# Substitutions in a minibinder against the NTTRR-F1 domain

The target is the NTTRR-F1 domain from Metabacillus indicus.

Target sequence: MASFALNHGFETGDLSPWIGQNASVTSGNAHQGMFKAVLEGDGKNSFIYQWVPAIAGEIGEMFVSLAKSDSRPSPYVTATIQYYSPAFEFLGYGAIDLIDIDSLPHADLHRWKTLYTYSSSLPTNTKWALVVLNALPLSGSSDVYLDTTIIKFNYA

Starting binder: MSEKERKEKRRLLIAAMAILKQLMKILEKLIEESDDEESEILSKAYEQIKEEYEEVKKEYNEL

In silico complex, binder last:
């Protein structure tokens, strides 16, 4: 049975069940639907995360749509999938993606970058995947917009 | 604060520490692989994240 992150399009109008630091959901200027998530820029460390149930032997797929809020350079963005045991011991990374500085398109131009990746297979004793989307601190950077944030785990 | 609120705050602080700690490890690796210009930018981000981690850890220990 497939397992996946919830609220992938942010169409509930809030982050839940995503948990965030320096992050919110706002209306307008979205890739799809009415809402998008915002990771604050301009020197802040901003992220959203969700714990996703995961079964050993599965492979993850990650689809993320990203854009920047304005003409300022976008910060570095990391997208990670991390694996944990039932006792919350770190078991390794499923995925580590880095989006370089100033490489995101401007949302006002109706352009969005798609990040697509497969994870490594879930190791033995995996119970949880921690999915994290992070805008790293960069003074003077734009905010980062997130929309379509689909993370799924299926047995191969 | 109530015991329920304290327990919930403890859980959130544990998650925050885990995220920040793993982010520092990722950044250490990226800094090793970067040129001087990238390294300077990433190192500033790393130091800020380390400070956030220590603040969360302190808050957790005082809870």
């Amino acid at each position: 049975m497939a397992s996946f992150a919830l609220n992938h399009g942010f169409e509930t109008g809030d982050l839940s069940p995503w948990i965030g630091q320096n992050a919110s959901v706002t209306s307008g200027n979205a890739h799809q639907g009415m809402f998008k998530a915002v990771l604050e820029g301009d020197g802040k460390n901003s992220f959203i995360y969700q714990w996703v149930p995961a079964i050993a032997g599965e492979i993850g797929e990650m689809f993320v749509s990203l854009a920047k809020s304005d003409s300022r350079p976008s910060p570095y963005v990391t997208a990670t999938i991390q694996y944990y045991s039932p006792a919350f011991e770190f078991l390794g990374y499923g995925a580590i993606d880095l989006i370089d500085i100033d490489s995101l398109p401007h949302a006002d131009l109706h352009r969005w970058k798609t990040l697509y990746t497969y994870s490594s297979s879930l190791p033995t004793n995996t119970k949880w995947a921690l999915v994290v989307l992070n805008a790293l601190p960069l003074s003077g950077s734009s905010d980062v917009y997130l929309d379509t944030t689909i993370i799924k785990f299926n047995y191969a | 604060m109530s015991e329920k609120e304290r327990k919930e705050k403890r859980r959130l602080l544990i998650a925050a520490m885990a995220i920040l700690k793993q982010l520092m490890k990722i950044l250490e690796k990226l800094i090793e692989e970067s040129d001087d210009e990238e390294s300077e930018i990433l190192s500033k981000a790393y130091e800020q994240i380390k400070e956030e981690y220590e603040e969360v850890k302190k808050e957790y220990n005082e809870l």

All structures and binding effects described here are predicted by computation, not measured.

1. Q22K+L23R is far inferior to the starting baseline by the score. Binder Q22 hydrogen-bonds to target Y93 and rests against Q82 and F90, while its helix 1 neighbor L23 touches target L136. The mutant has no reliable pose. Adding two positive charges beside largely nonpolar surface may be costly, but their effects cannot be separated.

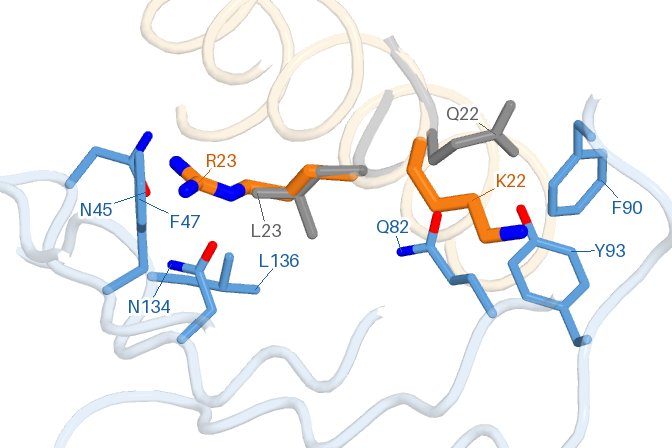
Q22K+L23R overlaid on the baseline pose near target Q82, Y93 and L136, with old side chains gray, new ones orange and target residues blue. In every panel, a dashed line is a polar contact in that particular model; the discussion ignores those that don't recur across predictions.

2. A15L+L20F is expected to enhance affinity and becomes the baseline. On helix 1, L20 only grazes target N45 and F47, whereas F20 settles against F47. L15 loses the alanine's contact with target Y49 and finds no lasting replacement. The aromatic pairing is therefore the likelier benefit, though it is not tested alone.

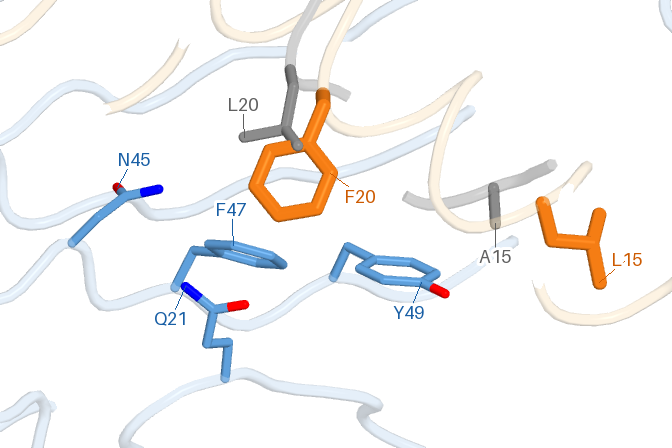
A15L+L20F with target N45, F47 and Y49.

3. L30N+Q48E scores far below the baseline. Binder L30 lies against target I96 and L98, and Q48, on helix 2, touches target P137 and hydrogen-bonds to the G43 backbone. No dependable pose remains. Asparagine is a poor partner for aliphatic side chains, and glutamate cannot donate a hydrogen bond as glutamine can, so either could be responsible.

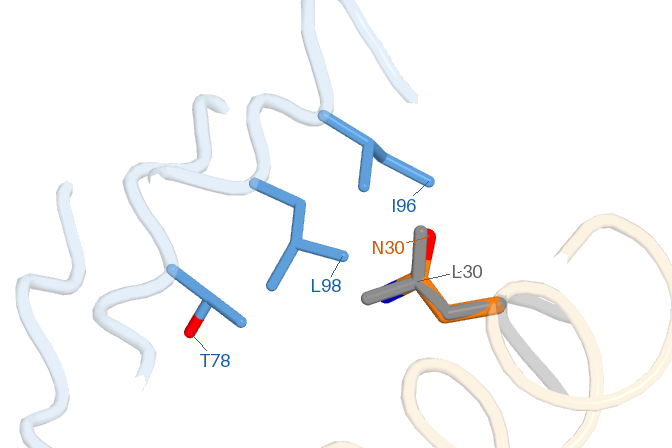
L30N overlaid on the baseline pose, with target T78, I96 and L98.

4. L15V+L42N is superior by the score, and both substitutions are carried forward. Unlike the leucine, binder V15 nestles against target Y49, W51 and L130, suggesting that this hydrophobic patch suits a compact side chain. On helix 2, N42 keeps the leucine's contact with target Y76 and adds a hydrogen bond to it. Both plausibly contribute.

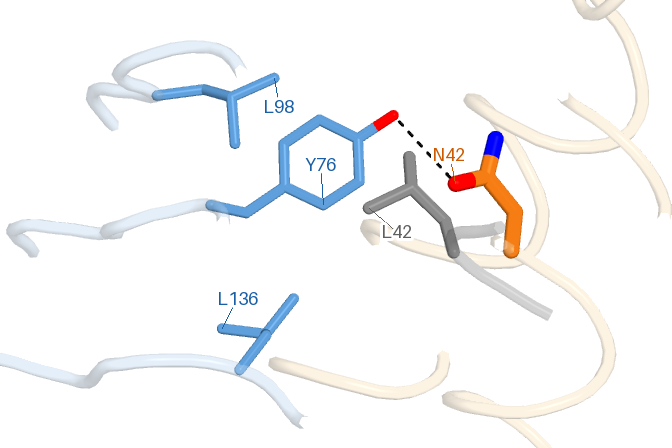
L42N with target Y76, L98 and L136.

5. L27Y+I41R is expected to reduce affinity sharply. Binder Y27 touches target L136 just as the leucine does, and R41 reaches target I101 and L138, which the isoleucine hardly meets. However, binder N42 loses both its hydrogen bond and its packing with target Y76. That loss, or a charge placed against aliphatic residues, may outweigh the added contact.

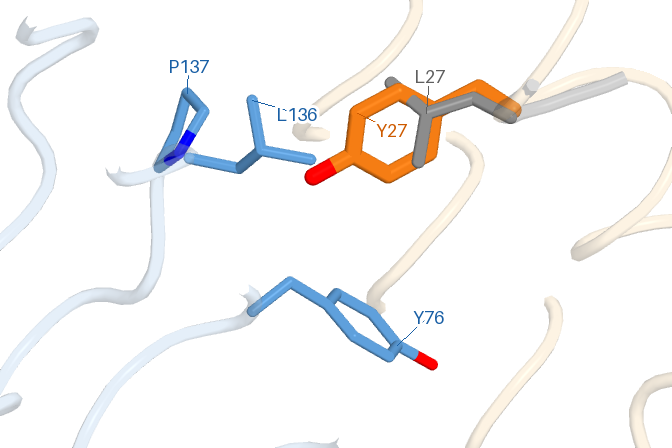
L27Y with target Y76, L136 and P137.

6. I14F+Q22K is far inferior by the score. In the baseline, binder I14 has no consistent partner, while Q22 lies against target Y93 and hydrogen-bonds to it. Losing that bond is a possible cause, but the mutant's pose is too uncertain to assign blame.

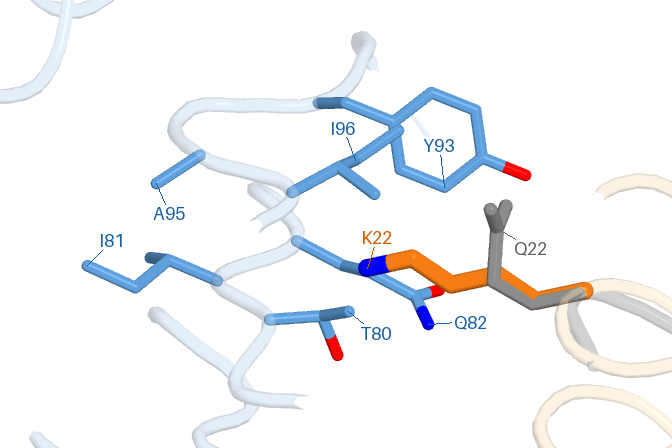
Q22K overlaid on the baseline pose, with target T80, Q82 and Y93.

7. For F20L+L23F, predicted affinity falls steeply. The mutant removes the binder ring that meets target F47 and adds a bulkier side chain where L23 sits against target N134. With no trustworthy pose, lost aromatic packing and crowding at position 23 are both only conjectures.

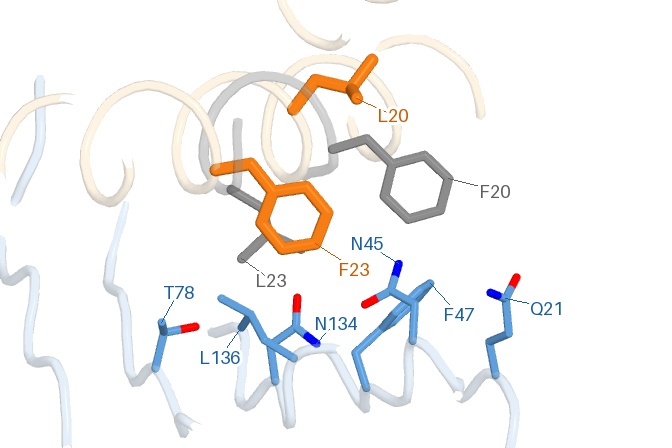
F20L+L23F with target F47, N134 and L136.

8. A18M+E52Q is inferior to the baseline by the score. On helix 1, M18 reaches target Y84, which the alanine only brushes. On helix 2, Q52 keeps the glutamate's hydrogen bonds to target Q21 and N45, though it packs less against N45. These modest changes do not clearly explain the decline.

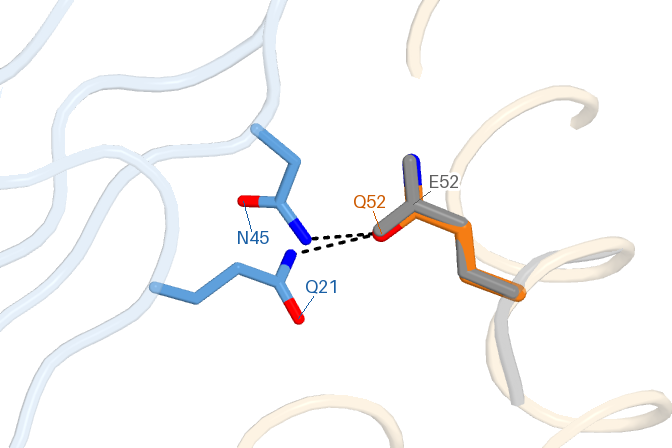
E52Q with target Q21 and N45.

9. I41M+E52P is expected to reduce affinity greatly. Binder M41 gains contact with target I101 and L138, but P52 gives up the hydrogen bonds to target Q21 and N45, and proline may also distort helix 2. Binder N42 again leaves target Y76, as with I41R, hinting that longer side chains at 41 disturb their neighbor.

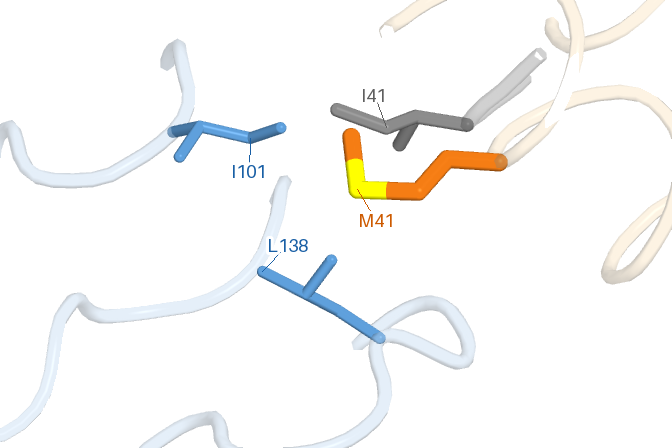
I41M with target I101 and L138.

10. I19L+F20L also proves far inferior by the score. Binder L19 retains the isoleucine's partners, target F47, Y49 and V132, but L20 lets go of F47 and only skims N45. Binder V15 and I26 lose contact with target L130 and I96, respectively. Both F20L mutants fare badly, which argues for a ring at 20.

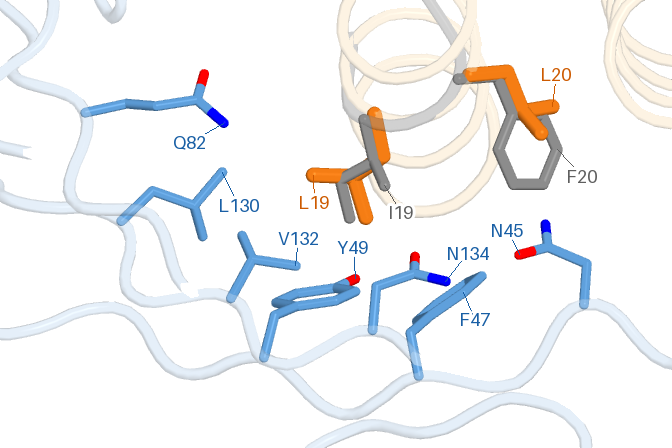
I19L+F20L with target N45, F47, Y49 and V132.

11. I14F+F20H is expected to enhance affinity and takes over as the baseline. Binder F14 finds target Y84, where the isoleucine has no steady partner. H20 keeps a ring against target F47 and adds a hydrogen bond to N45, suiting a site that is part aromatic and part polar. Binder Q22 also trades its hydrogen bond with target Y93 for bonds to T80 and Q82. The gain cannot be credited to one substitution.

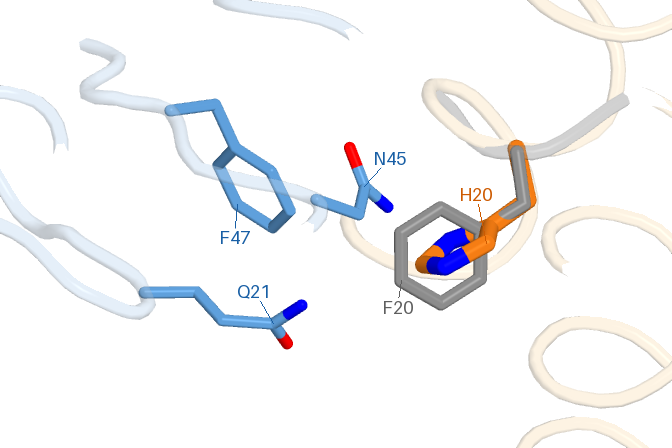
F20H with target Q21, N45 and F47.

12. By the score, N42W+Q48I is far inferior. Binder W42 still touches target Y76, and I48 still touches target P137, but the hydrogen bonds to Y76 and the G43 backbone are gone. Binder L23 also slips off target L136. Nonpolar contact alone appears to be a poor replacement for these helix 2 amides.

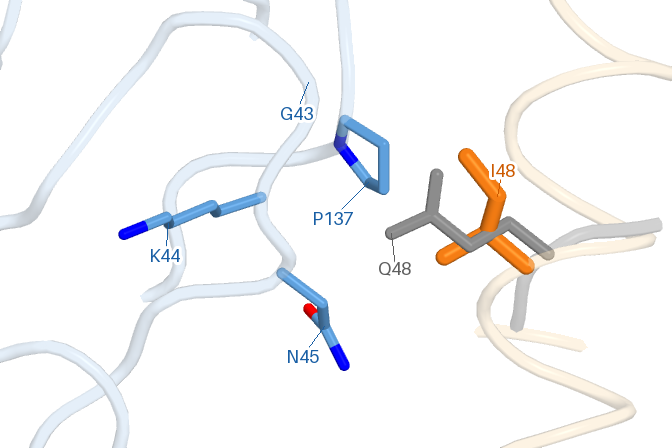
Q48I with target G43, K44, N45 and P137.

13. L23I+K25E leaves predicted affinity essentially unchanged, so the baseline stands. Binder I23 keeps the leucine's contacts with target N134 and L136 and adds T78. E25 meets and hydrogen-bonds to target Y93, which the lysine scarcely reaches. The extra contacts bring no evident net benefit.

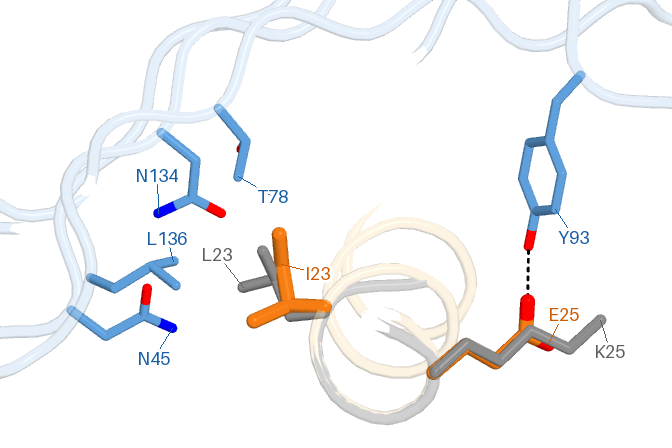
L23I+K25E with target T78, Y93, N134 and L136.

14. L23Q+E52M is comparable by the score and is not kept. Binder Q23 preserves the packing with target N134 and L136 while hydrogen-bonding to N45 and N134. M52 still touches target N45 but loses the glutamate's bond to it, and binder H20 loses its bond too. The polar gains and losses may cancel.

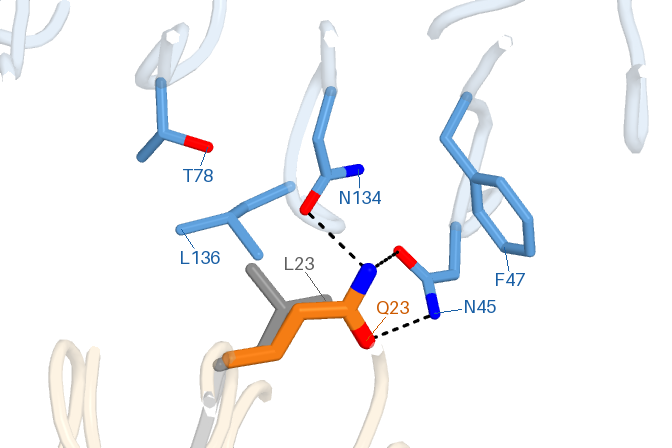
L23Q with target N45, N134 and L136.

15. I19V+K25F is expected to make little difference to affinity, and the baseline is retained. The shorter binder V19 holds target F47 and V132 but loses Y49, while F25 lies against target Y93 and I96, improving on the lysine's glancing contact. One change may offset the other.

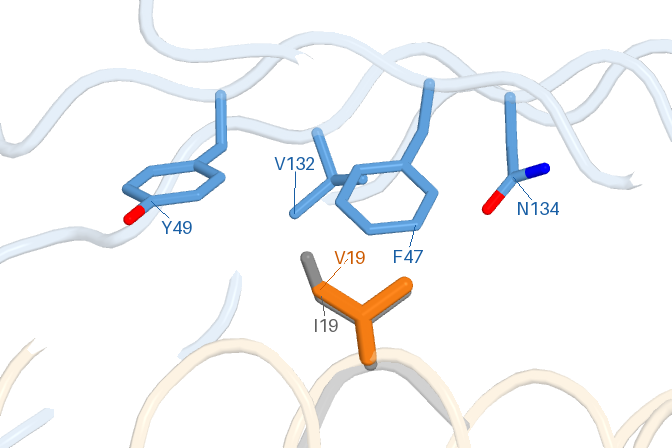
I19V with target F47, Y49 and V132.

16. R11K+Q22K scores level with the baseline and is not adopted. Neither residue at binder position 11 engages the target steadily. K22 stays against target Y93 but gives up the glutamine's hydrogen bonds to T80 and Q82. Lysine is thus tolerated here, so the poor results of earlier Q22K mutants probably depend on their companion substitutions or their baselines.

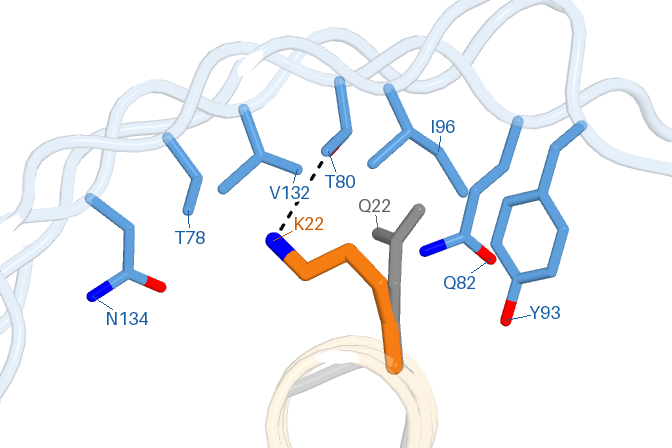
Q22K with target T80, Q82 and Y93.

The best design is mutant 11, which carries I14F+A15V+L20H+L42N relative to the start. It is far superior to the starting binder by the score, and its interface is predicted with confidence.

Final binder: MSEKERKEKRRLLFVAMAIHKQLMKILEKLIEESDDEESEINSKAYEQIKEEYEEVKKEYNEL

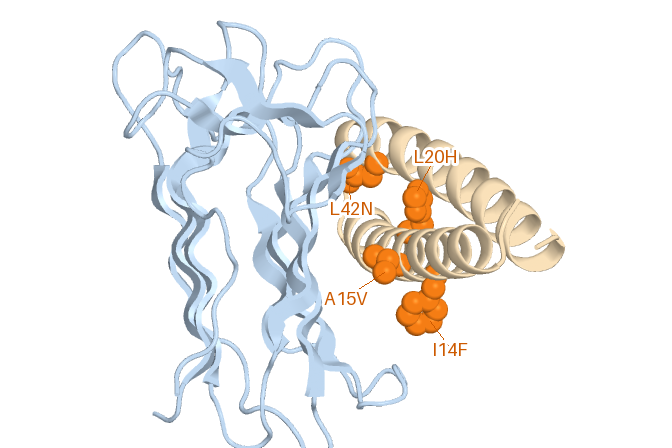
The final complex, with the target pale blue, the binder pale orange and side chains that differ from the start as orange spheres.

The predictions favor a mostly hydrophobic helix 1 face: compact V15 against target Y49, W51 and L130, a β-branched residue at 19 against F47 and V132, and a ring at 20 against F47, with histidine also bonding to N45. Binder F14 covers target Y84, while the aliphatic I26, L27 and L30 meet target I96, L136 and L98. Position 23 accepts medium-sized, uncharged side chains, and 22 and 25 allow some variation. On helix 2, the favored residues hydrogen-bond: N42 to target Y76, Q48 to the G43 backbone and, less critically, E52 to N45.

The substitutions to avoid, with the caveat that each is tested only in a pair, are leucine at 20, arginine or phenylalanine at 23, tyrosine at 27, asparagine at 30, long side chains at 41, replacement of the amides at 42 and 48, and proline at 52.